# Side-chain replacements in a nanobody against DNA polymerase III subunit epsilon

Target, from bacterial DNA polymerase III subunit epsilon: MNSEILKEIITTPMPYGKYKGTMIADLPSYYLEWFSTQGFPKGKLGMLLATTFEIKTNGLQEIIDKLKEYVSQES

Starting nanobody: QVQLVESGGGSVQAGGSLRLSCAASGSISSISWFGWFRQAPGKEREGVAALFTPYSLPHYANSVKGRFTVSLDNAKNTVYLQMNSLKPEDTALYYCAAKKNWLSRWTRAESYEYWGQGTQVTVSA

This is the structural model for those sequences.
Amino acid sequence: MNSEILKEIITTPMPYGKYKGTMIADLPSYYLEWFSTQGFPKGKLGMLLATTFEIKTNGLQEIIDKLKEYVSQES
Amino acid sequence: QVQLVESGGGSVQAGGSLRLSCAASGSISSISWFGWFRQAPGKEREGVAALFTPYSLPHYANSVKGRFTVSLDNAKNTVYLQMNSLKPEDTALYYCAAKKNWLSRWTRAESYEYWGQGTQVTVSA
Repeated sequence: MNSEILKEIITTPMPYGKYKGTMIADLPSYYLEWFSTQGFPKGKLGMLLATTFEIKTNGLQEIIDKLKEYVSQES
Repeated sequence: QVQLVESGGGSVQAGGSLRLSCAASGSISSISWFGWFRQAPGKEREGVAALFTPYSLPHYANSVKGRFTVSLDNAKNTVYLQMNSLKPEDTALYYCAAKKNWLSRWTRAESYEYWGQGTQVTVSA
């Protein structure tokens, strides 16, 4: 697993749409689910969205929460 | 393959401390979770604490938060469980476990691929 992608989902804002500017890790599950039914965008954005979707659908939000704490304490 | 060997169990009075060790060997670079589980007689095995190895992110059961600390020494490939303020209800056989699949919950014992033999912790009133 590429652990840098986990930092990227909490530091990358959504570039367009209803949640433009919201960090990808903070996107609501229903919005991510919509992408999963329509097909994730190609490239990096699609990878970040799909990773976040998998984390949330597997009940792993705690990883996101703790990683946010880790990143905020990194000097 | 991965081998896990626990040590550090024993008997202590309530309020005491113990540190459990779990020496890991083999192909451990692919491990995403190290977990500590415990099982008291007549009870189901339960998750106690776990470490998400990317970024060493610790996770705890509510019953042990603030009392137990999980950590990893990468140089020794050893996972520790520091247990402070021990209570009689902490009495159990403690197991170290490891898994590669990071997308399953840390508390799910059935998701862990590798297990140690267990070490007994007994806390007397």

The site was mostly helical, with the target's hydrophobic M1, L6, I55, L60, I63, L67 and Y70 lying alongside charged K7, E54, E62 and K66. The nanobody met it through W33 in CDR1, much of CDR2, and W102 and L103 in CDR3. Numbering is sequential along each chain and follows no antibody scheme.

All structures here were modeled, so every effect on binding is a prediction rather than a measurement. Each variant was made from, and compared with, the best design so far.

## S104K and R105Y

In CDR3, S104 grazed target L60, and R105 brushed target N58, G59 and L60. Replacing both was predicted to diminish binding sharply. No reliable pose emerged, but larger or stiffer groups may have fitted this edge poorly.

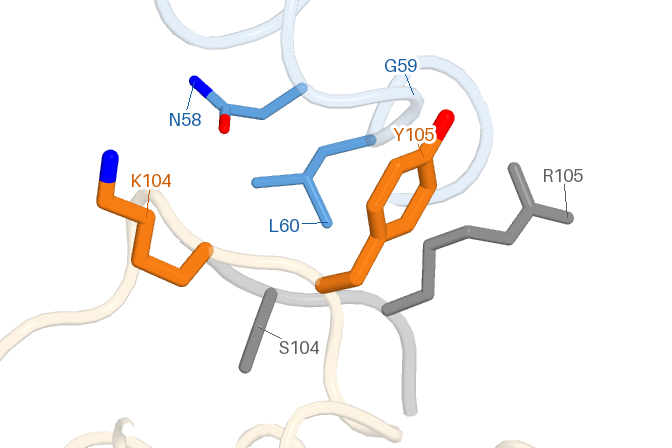
S104K and R105Y beside target N58, G59 and L60, with old side chains gray, new ones orange and target residues blue. Dashes in these pictures mark polar contacts in a single prediction; the text follows the consensus of the predictions, so the two can differ.

## P54S and H59Y

In CDR2, P54 rested on target M1, and H59 on target E62 and K66. With serine and tyrosine there, the variant was a poorer predicted binder. Its placement was uncertain; losing proline may have loosened the loop, though neither replacement was tested alone.

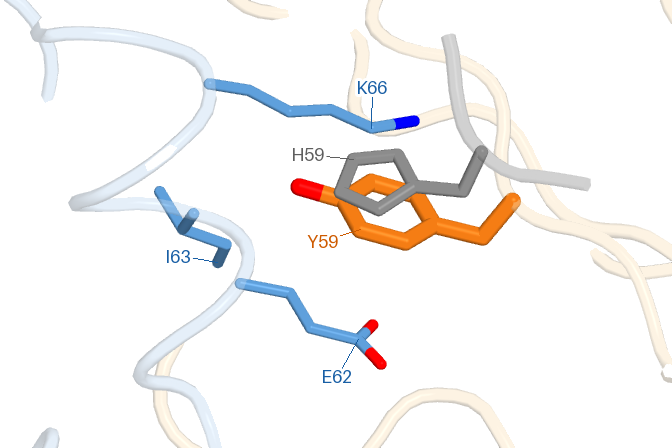
H59Y near target E62, I63 and K66.

## W33Q and P58A

W33 in CDR1 lay against target I63, while the backbone of P58 in CDR2 hydrogen-bonded to target K66. Glutamine and alanine made a much poorer predicted binder, with no dependable pose. Glutamine would offer I63 less hydrophobic cover, and alanine could relax the backbone.

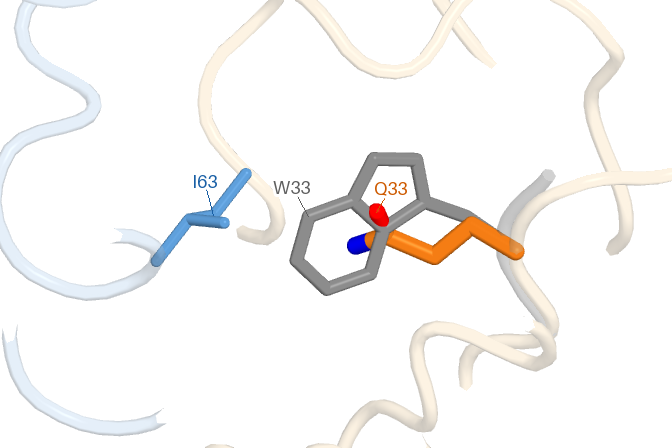
W33Q by target I63, with the variant overlaid on the earlier design's pose.

## L103F and S104T

L103 in CDR3 nestled against target E54, I55 and L60, and neighboring S104 skimmed that same leucine. Phenylalanine and threonine were predicted to diminish binding greatly. The complex was left unresolved, though a rigid ring might have crowded a space suited to leucine.

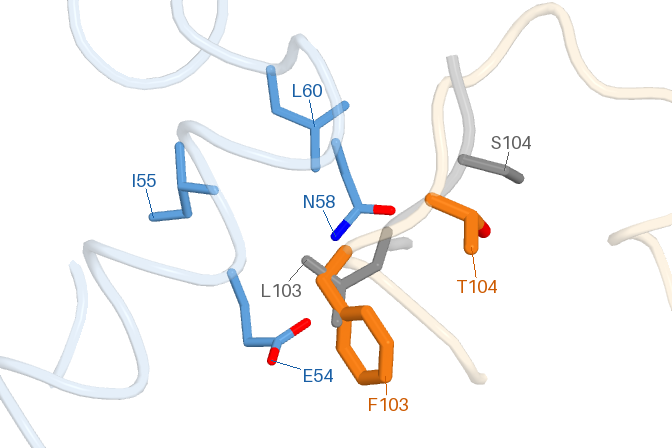
L103F and S104T with target E54, I55, N58 and L60.

## L57S and H59T

This variant put small polar groups in CDR2, where L57 had touched target K66, L67 and Y70, and H59 had touched target E62 and K66. It was a far poorer predicted binder and could not be placed reliably. The shorter side chains probably left that helix less covered.

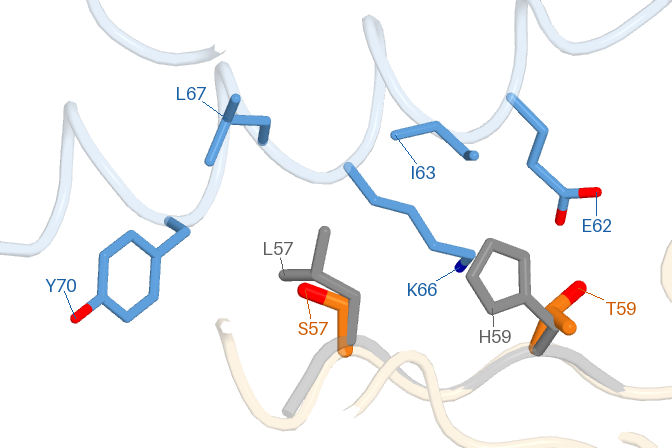
L57S and H59T superimposed on the earlier pose, near target E62, K66, L67 and Y70.

## F34M and H59Y

F34 in CDR1 had no consistent target contact, whereas H59 leaned on target E62 and K66. Together, methionine and tyrosine were predicted to diminish binding severely. There was no trustworthy pose to explain this, although F34 may support the nanobody's own fold.

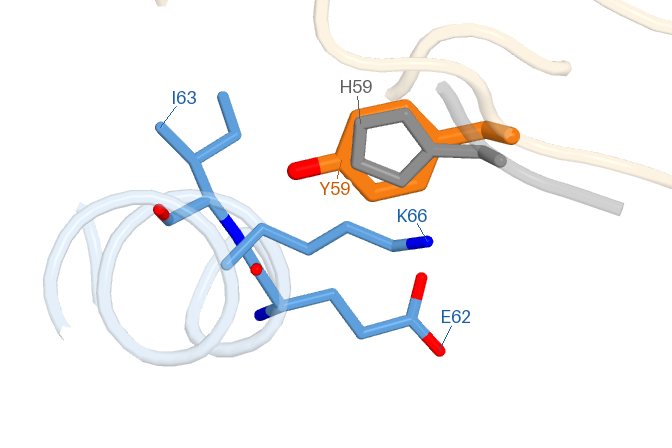
H59Y alongside target E62, I63 and K66.

## Y55F and L57F

Y55 in CDR2 touched target S3, L6, K7, L67 and Y70 and hydrogen-bonded to the S3 backbone. Nearby, L57 met target K66, L67 and Y70. Phenylalanine at both positions was predicted to boost binding, and the pair was carried forward.

Both rings kept their predecessors' packing partners, but the bond to S3 was gone. That bond was apparently dispensable here, and a broader side chain at 57 may have covered the hydrophobic patch more fully. Either replacement could have supplied the gain.

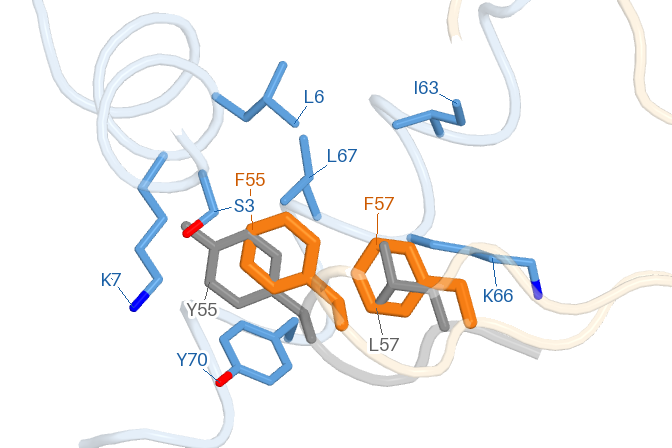
Y55F and L57F among target S3, L6, K7, K66, L67 and Y70.

## W33Y and F55N

W33 covered target I63, and the newly installed F55 spanned target S3, L6, K7, L67 and Y70. Changing them to tyrosine and asparagine gave a much poorer predicted binder without a settled pose. Asparagine was probably too small and polar for that patch, and tyrosine offered less surface than tryptophan.

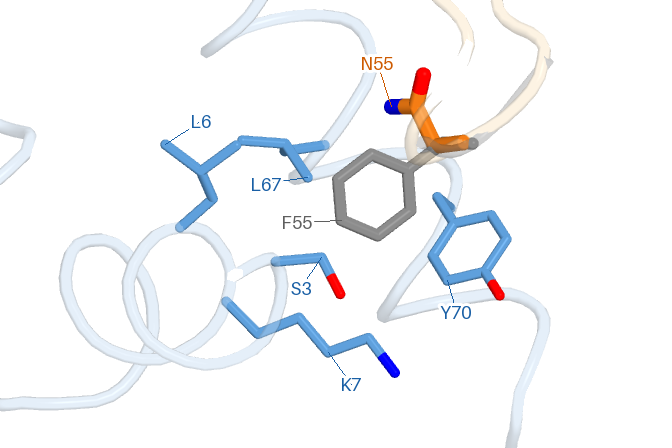
F55N laid over the earlier pose, with target S3, L6, K7, L67 and Y70.

## F52K and P54F

In CDR2, F52 sat against target M1, L6 and I63, with P54 also on M1. Lysine and phenylalanine were predicted to diminish binding substantially. No clear arrangement emerged; burying a charge among hydrophobic residues would be costly, and replacing proline could have reshaped the loop.

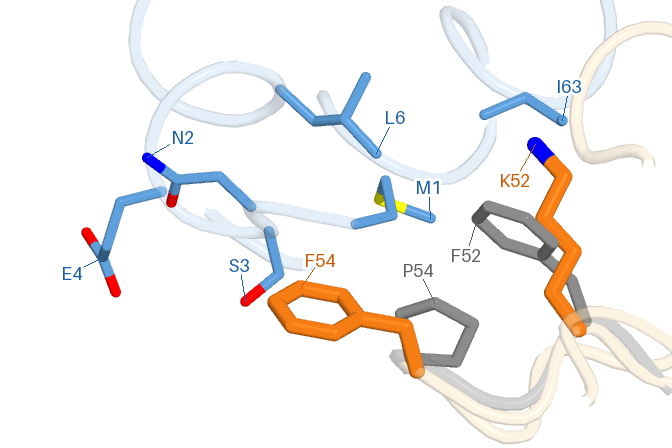
F52K and P54F overlaid on the earlier pose, near target M1, S3, L6 and I63.

## H59Q and W102Y

H59 contacted target E62 and K66, while W102 in CDR3 reached target M1, L6, T51 and I55. The glutamine and tyrosine variant proved a far poorer predicted binder. Its contacts were uncertain, but tyrosine's single ring may not have spanned the surface that tryptophan did.

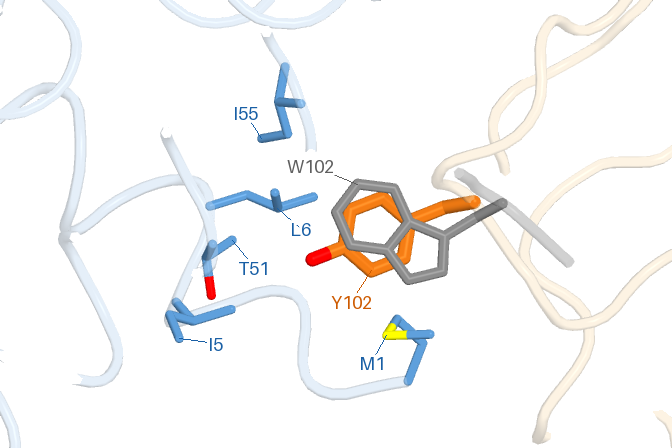
W102Y with target M1, I5, L6, T51 and I55.

## F57I and R105N

F57 lay on target K66, L67 and Y70, and R105 lightly touched target N58, G59 and L60. Isoleucine and asparagine were predicted to diminish binding strongly, leaving no credible pose. A branched aliphatic group may have fitted the helix less well than a flat ring, though shortening residue 105 could also have mattered.

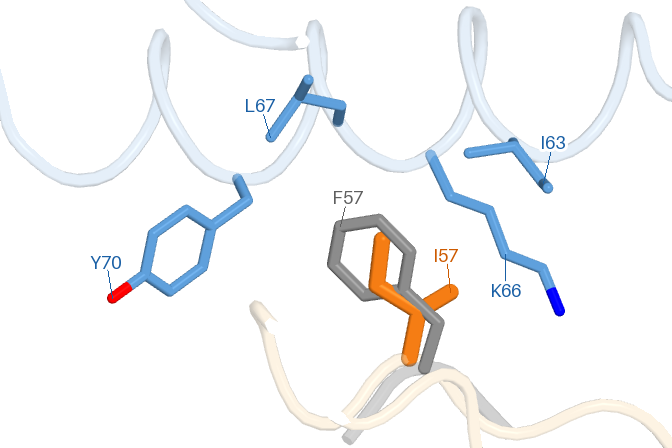
F57I facing target I63, K66, L67 and Y70.

## F55L and F57D

The binder's F55 and F57 shared target L67 and Y70, with the former also reaching S3, L6 and K7 and the latter K66. Leucine and aspartate produced a much poorer predicted binder whose position was unclear. Any attraction between aspartate and target K66 presumably failed to offset the lost hydrophobic surface.

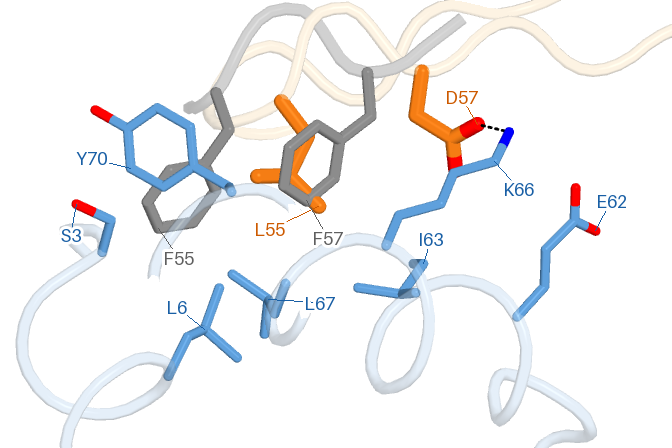
F55L and F57D beside target S3, L6, K66, L67 and Y70.

## F52P and P58K

F52 covered target M1, L6 and I63, and the P58 backbone accepted a hydrogen bond from target K66. Introducing proline and lysine was predicted to diminish binding greatly. No convincing complex resulted. Proline at 52 removed an aromatic contact and may have distorted CDR2, while lysine could have repelled K66.

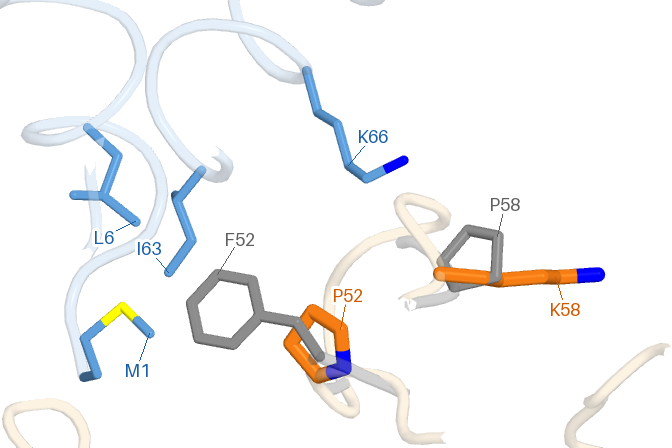
F52P and P58K placed on the earlier pose, with target M1, L6, I63 and K66.

## H59Y and R105K

H59 in CDR2 rested against target E62 and K66, while R105 in CDR3 only skirted target N58, G59 and L60. Tyrosine and lysine were predicted to boost binding greatly, and both joined the best design so far.

Y59 kept both partners and added a hydrogen bond to the backbone of target E62. K105 settled against target G59, while the bond from binder P58 to target K66 disappeared. Tyrosine's longer reach and lysine's slimmer tip plausibly improved the fit. However, H59Y had also appeared in two poorer variants, so any benefit from it may depend on the accompanying residues, including F55 and F57.

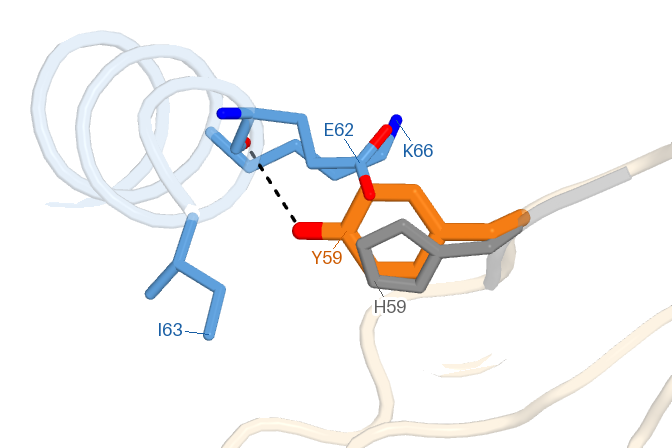
H59Y against target E62, I63 and K66.

## F57Y and S104N

F57 pressed on target K66, L67 and Y70, and S104 just reached target L60. With tyrosine and asparagine, the nanobody became a far poorer predicted binder and lacked a reliable pose. The added hydroxyl may have been hard to accommodate, or asparagine may have disturbed CDR3.

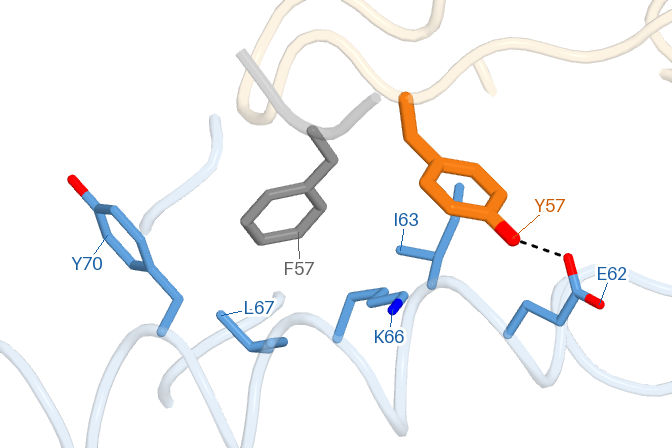
F57Y near target E62, I63, K66, L67 and Y70.

## P54I and S104T

P54 touched target M1, and S104 made glancing contact with target L60. Isoleucine and threonine were predicted to diminish binding and were not kept. I54 reached target S3 as well as M1, T104 still grazed L60, and binder W102 gained target I63. These added contacts did not explain the decline, which might reflect altered loop geometry.

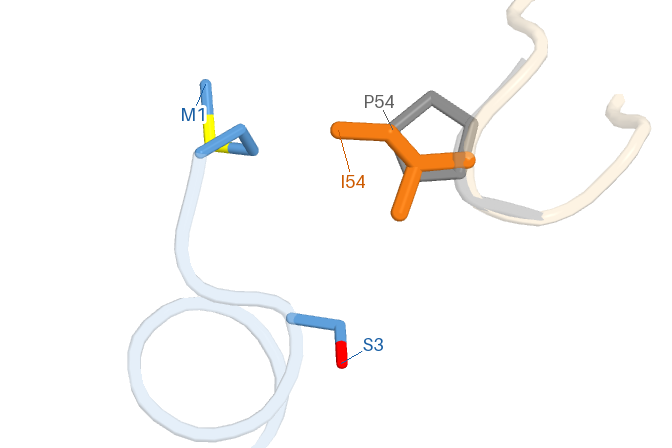
P54I next to target M1 and S3.

## The resulting design and what the target favors

The best design overall carried Y55F, L57F, H59Y and R105K, and was a far better predicted binder than the starting nanobody.

Final sequence: QVQLVESGGGSVQAGGSLRLSCAASGSISSISWFGWFRQAPGKEREGVAALFTPFSFPYYANSVKGRFTVSLDNAKNTVYLQMNSLKPEDTALYYCAAKKNWLSKWTRAESYEYWGQGTQVTVSA

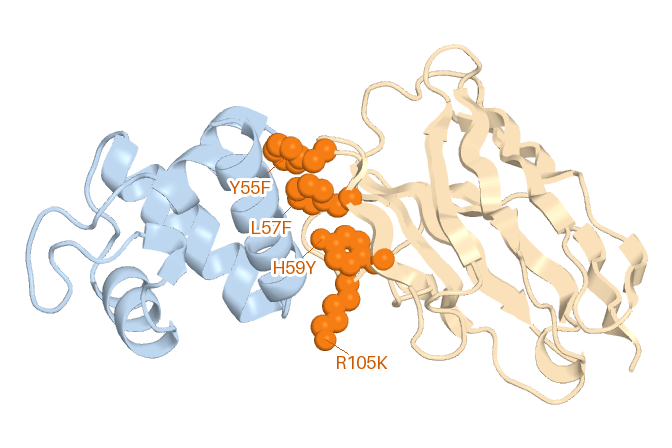
The whole final complex, with the target pale blue, the binder pale orange and side chains that differ from the start as orange spheres.

The predictions favored a broad, largely aromatic binder surface. In CDR2, that meant F52 over target M1, L6 and I63, with F55 and F57 sharing target L67 and Y70. Binder W33 covered target I63, W102 covered target M1, L6 and I55, and L103 supplied an aliphatic fit against target I55 and L60. Beside these, the favored pairing was Y59, hydrogen-bonded to the target E62 backbone, with K105 against target G59.

The models also favored keeping the binder's F34, both CDR2 prolines and the small S104. They argued against shrinking the tryptophans, enlarging L103, or putting charged or small polar side chains at 52, 55 and 57. Because replacements always came in pairs, these preferences for individual positions remain inferences.